The target is a DUF465 domain-containing protein from Undibacterium.

Target sequence: MDRIASMLPDLIQDLENFQRVLSELAIEEFELRKIESALEARSAHPANFPDLAKKRAQVSALKEAAAHLHSRLSGRIEQRQRDLFDQMPTFH

Starting nanobody, numbered sequentially rather than by an antibody scheme: QVQLVESGGSLVQPGGSLRLSCAASGRTGSIYSMGWFRQAPGKEREFVAAIQLITGSTNYADSAKGRFTLSRDNTKNTVYLQMNSLKPDDTAVYYCAAEDRYLGLDNPEDVDYWGQGTQVTVSS

All structures and changes in binding described here are computed, not measured.

The first trial makes three changes in the binder's CDR3, Y102R, L103P and D110R, and gives a large predicted loss. In the starting design, Tyr102 rests against target Leu62, Leu103 grazes target Lys54 and Gln58, and Asp110 forms a salt bridge with that lysine. The variant cannot be placed reliably, but arginine plausibly suits neither a hydrophobic neighbour nor a positive one, and proline may distort the loop.

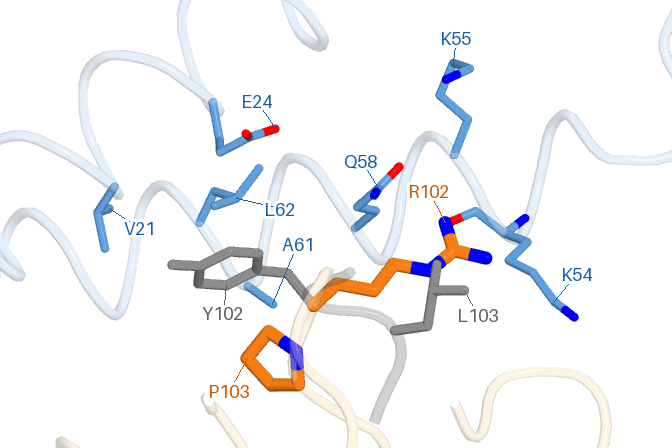
Y102R and L103P, overlaid on the earlier pose near target Lys54, Gln58 and Leu62, with old side chains gray, new ones orange and target residues blue. Dashes in these pictures mark polar contacts in a single prediction; the text goes by what most predictions agree on, which may be fewer bonds.

With P108E and E109D, the design ranks about the same. Neither CDR3 position holds a steady contact with the target before or after, which may be why the extra negative charge matters little. The starting design remains the incumbent, the best so far and the basis of the next trial.

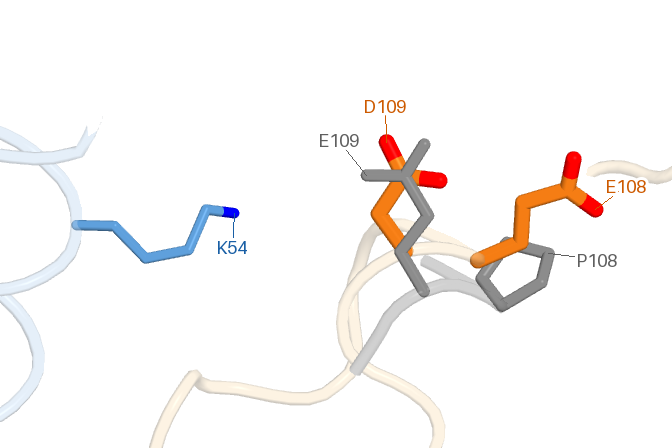
P108E and E109D, shown with target Lys54.

Pairing Y32M in CDR1 with I54Q in CDR2 yields a poorer predicted binder. Binder Tyr32 has no stable partner, whereas Ile54 packs against target Ala65 and Leu69 and makes backbone hydrogen bonds to target His68 and Arg72. A polar amide on this hydrophobic patch is the likelier cause, although the variant's pose is uncertain.

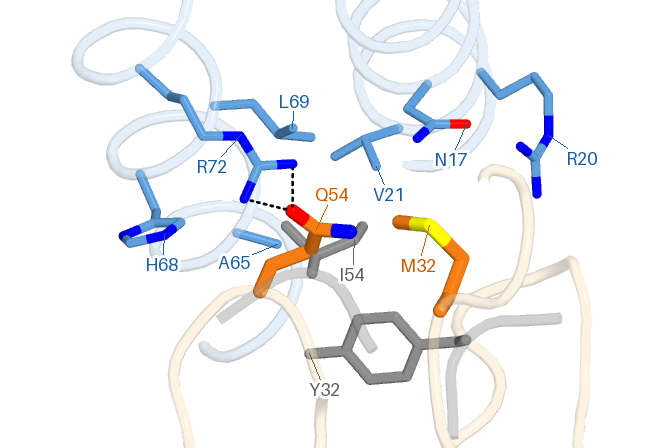
I54Q and Y32M, with target Asn17, Val21, Ala65 and Leu69.

The combination of Y32W, I54L, E109Y and D110G ranks far worse and has no dependable pose. Glycine removes the carboxylate that pairs with target Lys54, while leucine reshapes the side chain lying on target Ala65 and Leu69. Either could be costly, as could the new bulk at binder positions 32 and 109, which previously make no steady contact.

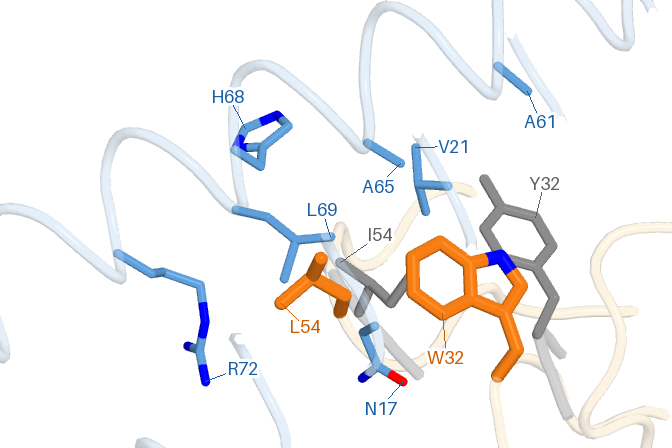
I54L and Y32W, with target Asn17, Val21, His68 and Leu69.

Next, Y32L, T55I, Y102L and L103V bring a large predicted gain, and all four are carried forward. Binder Leu32 packs on target Asn17, where tyrosine had no steady contact. Ile55 trades threonine's contact with target His68 for target Ala61, Glu64 and Ala65. In CDR3, Leu102 keeps target Leu62 and adds Ala65, Val103 settles against target Gln58 and Leu62, and both form backbone hydrogen bonds to target Glu24.

The pose also shifts: binder Gly29, Ile54 and Arg101 gain contacts with target Asn17, His68 and Glu24, respectively, while binder Asp110 loses its salt bridge and Ile54 its bond to target Arg72. Compact aliphatic side chains may let the loops sit closer to the helices, but no single change can be credited.

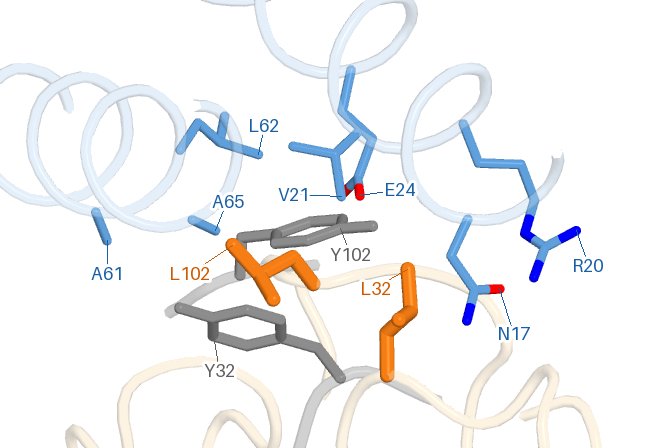
Y102L and Y32L, with target Asn17, Glu24, Leu62 and Ala65.

Against this new incumbent, R27S, S30E and I54L produce a large predicted loss. Beforehand, binder Arg27 only brushes target Gln13, Ser30 makes a backbone hydrogen bond to target Arg20, and Ile54 lies against target Ala65, His68 and Leu69. No trustworthy pose emerges afterwards. Leucine branches farther from the backbone than isoleucine and may fit this patch less well, though the CDR1 changes could also contribute.

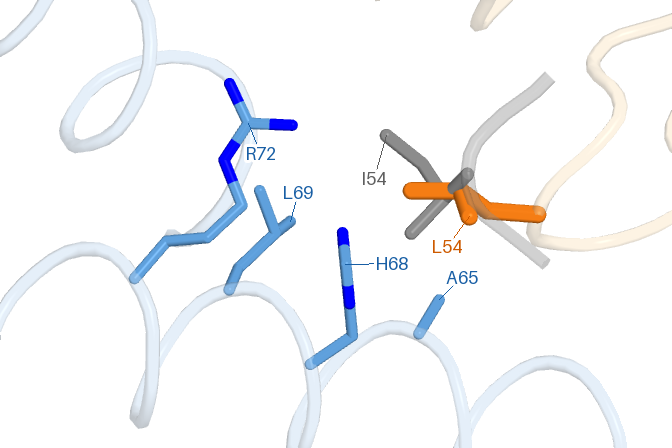
I54L, with target Ala65, His68, Leu69 and Arg72.

A variant carrying I54F, D100F and D106Y is a far poorer predicted binder. Its Phe54 keeps target His68 and Leu69 but exchanges Ala65 for Asn17. Binder Phe100 retains aspartate's backbone bond to target Arg20, and Ser30 gains a hydrogen bond to target Gln13. Tyr106 merely packs against target Lys54, with which Asp106 formed a salt bridge. The lost charge pair and the larger ring in CDR2 are both plausible causes.

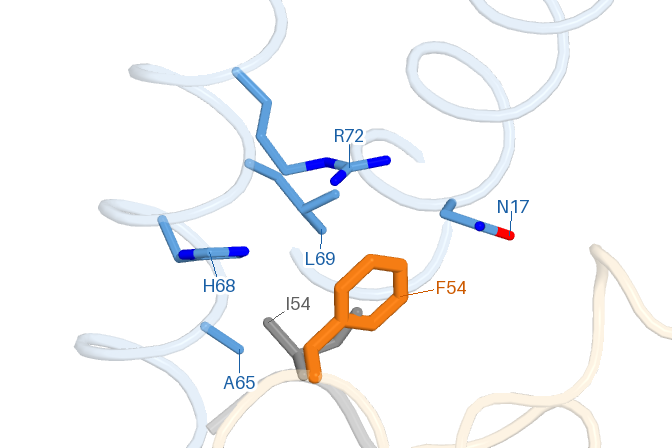
I54F, with target Asn17, Ala65, His68 and Leu69.

The design with L32F, L102Y and N107D ranks worse. Binder Phe32 moves from target Asn17 to Arg20 and Val21, and Tyr102 adds contacts with target Gln58 and Ala61. Previously unengaged position 107 forms a salt bridge to target Lys54, as does binder Asp110. However, binder Gly29 loses its bond to target Asn17, and Ile54, despite regaining target Arg72, stops packing on Ala65 and His68. The new contacts apparently do not repay those displaced.

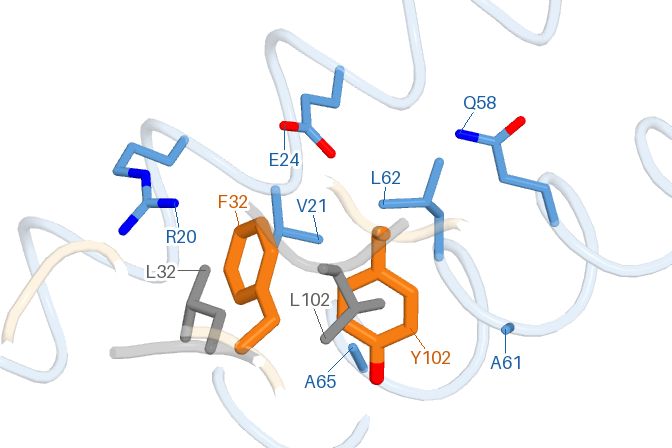
L102Y and L32F, with target Arg20, Val21, Gln58 and Leu62.

Introducing Q52N and E99N gives a predicted gain, and this variant becomes the incumbent. Binder Asn52 lightly touches target Ala61 and Ala65, where glutamine grazed only Ala61, and position 99 has no steady contact in either form. Binder Leu102 meanwhile shifts from target Ala65 to Val21. These small differences do not clearly explain the gain.

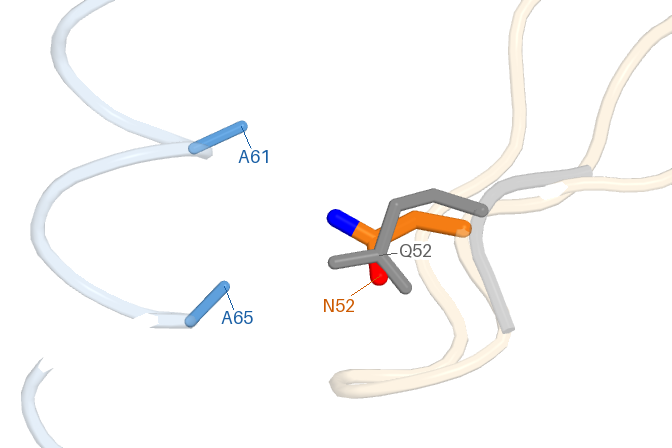
Q52N, with target Ala61 and Ala65.

Together, G29M, S30R, L32R and L102Q rank far worse. In the incumbent, Gly29 and Leu32 engage target Asn17, Ser30 bonds to target Arg20, and Leu102 packs on target Val21 and Leu62. The variant's placement is unresolved, but two arginines near target Arg20 may be repelled, and glutamine would cover the hydrophobic pair poorly.

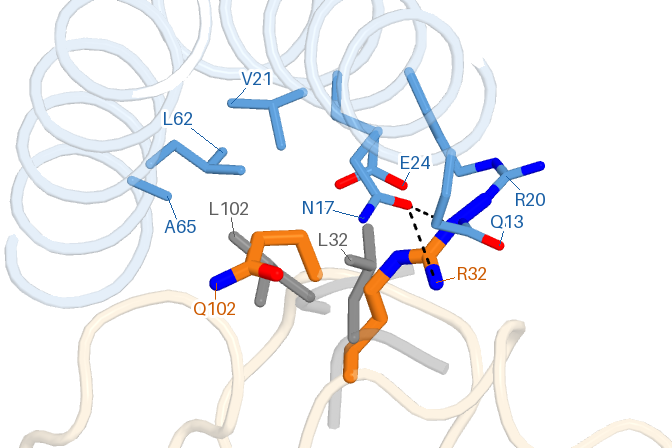
L102Q and L32R, with target Asn17, Arg20, Val21 and Leu62.

The set L32I, I54F, D100N and L102G leads to a large predicted loss, with no reliable pose. Glycine deletes the side chain that meets target Val21 and Leu62 and probably loosens the backbone that bonds to target Glu24. The other changes alter residues facing target Asn17, Arg20 and the Leu69 patch, so the cause may be shared.

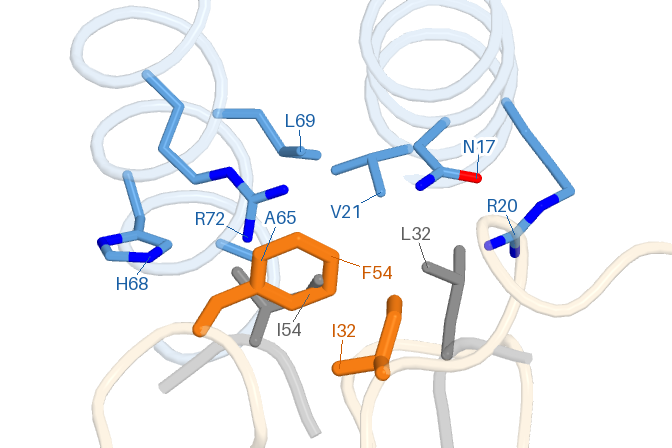
I54F and L32I, with target Asn17, Ala65, His68 and Leu69.

Combining R27K, L32N and I54L makes a far poorer predicted binder, whose contacts cannot be assigned with confidence. Binder Arg27 has no steady partner in the incumbent, which points towards the other two changes. Asparagine offers less nonpolar surface to target Asn17, and leucine again may misfit the patch at target Ala65, His68 and Leu69.

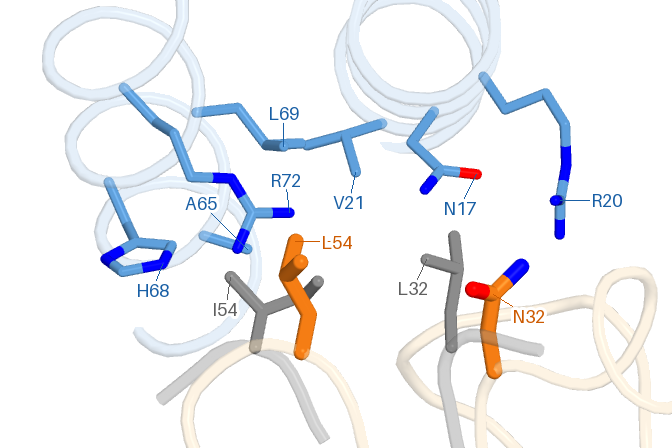
I54L and L32N, with target Asn17, Ala65, His68 and Leu69.

With G29H, S30W, I54W and D106E, the design ranks far worse and lacks a convincing pose. Large rings replace smaller binder residues at target Asn17, Arg20 and the Leu69 patch, so crowding is a reasonable inference. Binder Glu106 preserves the charge that pairs with target Lys54, though at a longer reach.

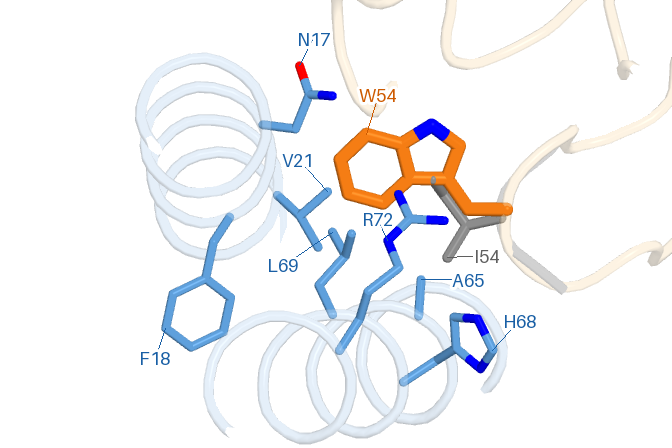
I54W, overlaid on the earlier pose near target Phe18, Val21, His68 and Leu69.

The pair L32T and D106P results in a large predicted loss. Threonine shortens the side chain resting on target Asn17, while proline removes the acid paired with target Lys54 and constrains CDR3. The variant has no well-defined pose, and the two effects cannot be separated.

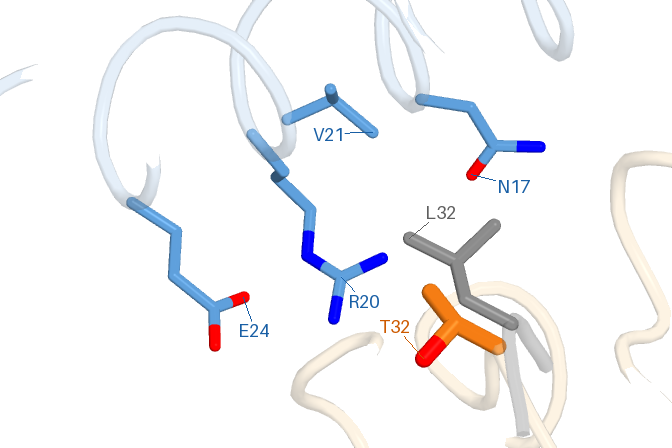
L32T, with target Asn17, Arg20, Val21 and Glu24.

Applying D100R, N107D and V111Y yields a better predicted binder, and all three pass into the incumbent. Binder Arg100 keeps the backbone bond to target Arg20, despite bringing like charges together, and positions 107 and 111 still make no steady contact. Binder Val103 gains packing on target Glu24 and Glu28, while Leu102 loses target Val21. The changed residues' own contacts do not explain the gain, which may reflect an adjustment of the loop.

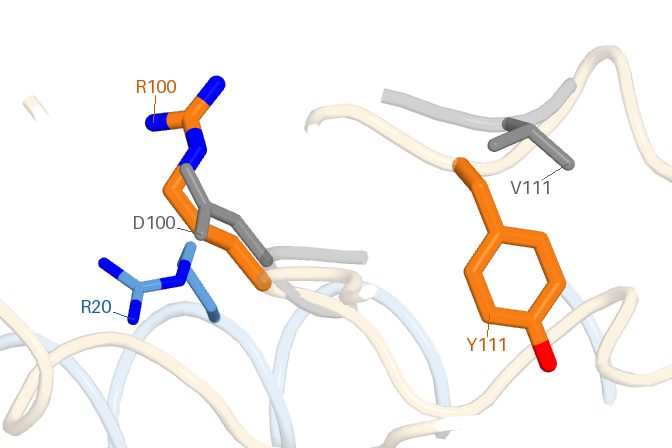
D100R and V111Y, shown with target Arg20.

The trial of R27K, I54S and V103R gives a predicted loss. Binder Ser54 has just a backbone bond to target His68 in place of isoleucine's packing, and neighbouring Ile55 loses target Ala61. Arg103 holds target Glu24 but gives up valine's packing on Glu28 and Gln58. Light contacts from Lys27 to target Gln13 and Glu16, and a backbone bond from Leu102 to target Gln58, apparently cannot compensate. Even beside target glutamates, fit may matter more than positive charge.

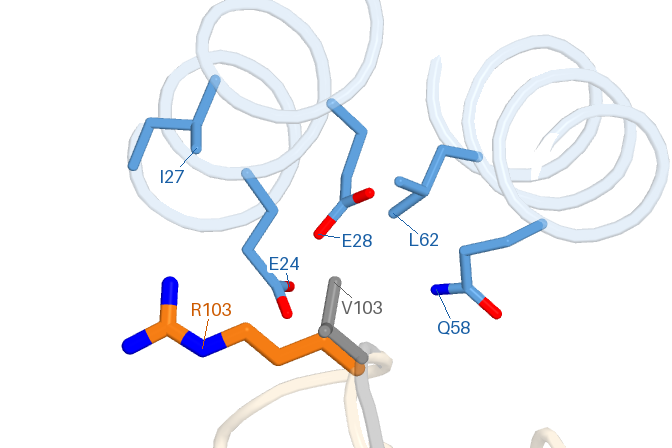
V103R, with target Glu24, Glu28, Gln58 and Leu62.

A design bearing R27N and N52E ranks worse. Binder Asn27 now skims target Gln13, while Glu52 loses asparagine's light contact with target Ala61 and Ala65. Binder Ile55 also leaves target Ala61, although Leu102 regains target Val21. A carboxylate may be unwelcome beside these alanines and disturb CDR2 packing.

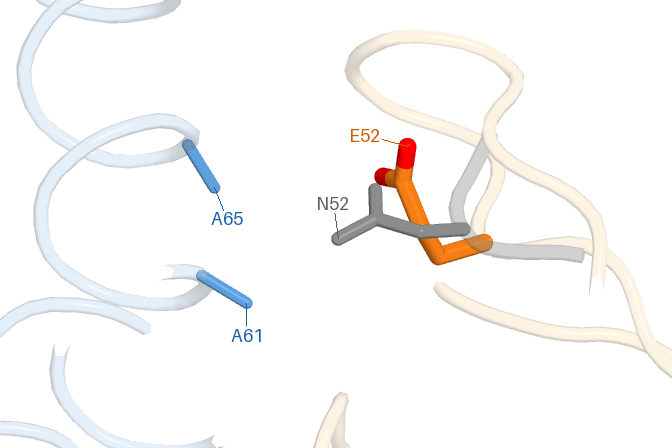
N52E, with target Ala61 and Ala65.

Making S30G, I54V and G104D leaves predicted binding essentially unchanged, and the incumbent stands. Binder Gly30 preserves the bond to target Arg20, as a backbone interaction can, and Val54 keeps isoleucine's contacts with target Ala65, His68 and Leu69, perhaps because both are β-branched. Asp104 forms a backbone bond to target Gln58, which glycine only grazed. Binder Val103 stops packing on that glutamine, while Arg100 begins packing on target Arg20.

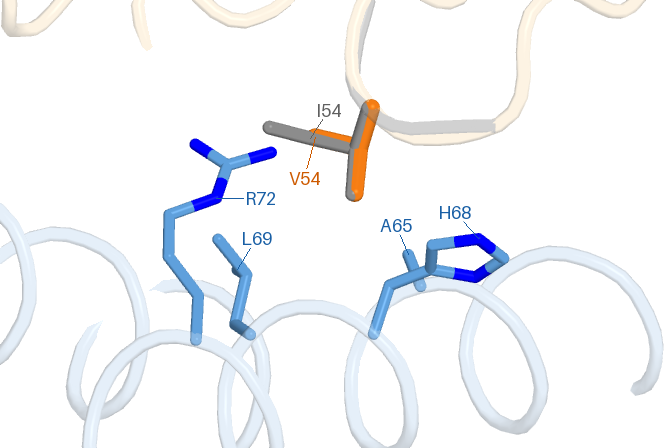
I54V, with target Ala65, His68, Leu69 and Arg72.

The best design overall carries Y32L, Q52N, T55I, E99N, D100R, Y102L, L103V, N107D and V111Y. It ranks far better than the start and has a confidently predicted interface.

Final sequence: QVQLVESGGSLVQPGGSLRLSCAASGRTGSILSMGWFRQAPGKEREFVAAINLIIGSTNYADSAKGRFTLSRDNTKNTVYLQMNSLKPDDTAVYYCAANRRLVGLDDPEDYDYWGQGTQVTVSS

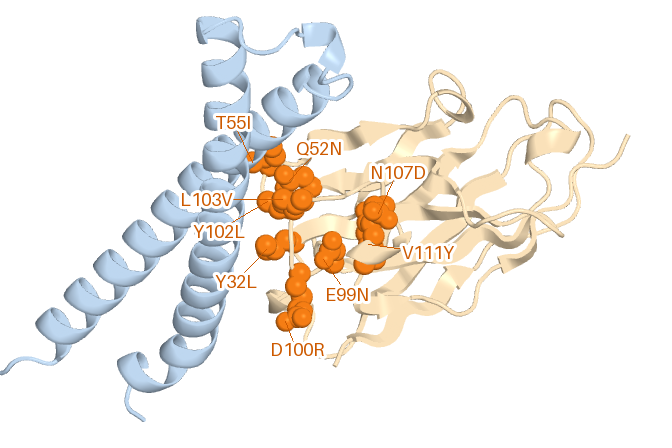
The final complex, with the target pale blue, the binder pale orange and side chains that differ from the start as orange spheres.

Against this helical target, the predictions favor compact aliphatic side chains, although no position is tested alone. Binder position 54 appears to need isoleucine or valine against target Ala65, His68 and Leu69, with Ile55 covering target Ala61, Glu64 and Ala65. Binder Leu32 suits target Asn17, while Leu102 and Val103 pack around target Leu62, Gln58 and Glu28 and make backbone bonds to target Glu24. Polar support comes from backbone bonds linking binder positions 29, 30 and 100 to target Asn17 and Arg20, and from an acid at binder position 106 facing target Lys54.

The predictions disfavor variants with leucine, aromatic or polar residues at binder position 54, replacements for Leu32, Leu102 or Asp106, bulk at positions 29 and 30, or glutamate at 52. Charge alone is a weak guide, since the best design tolerates binder Arg100 near target Arg20 and binder Lys76 near target Arg72. The favored designs are those that preserve close packing across all three loops.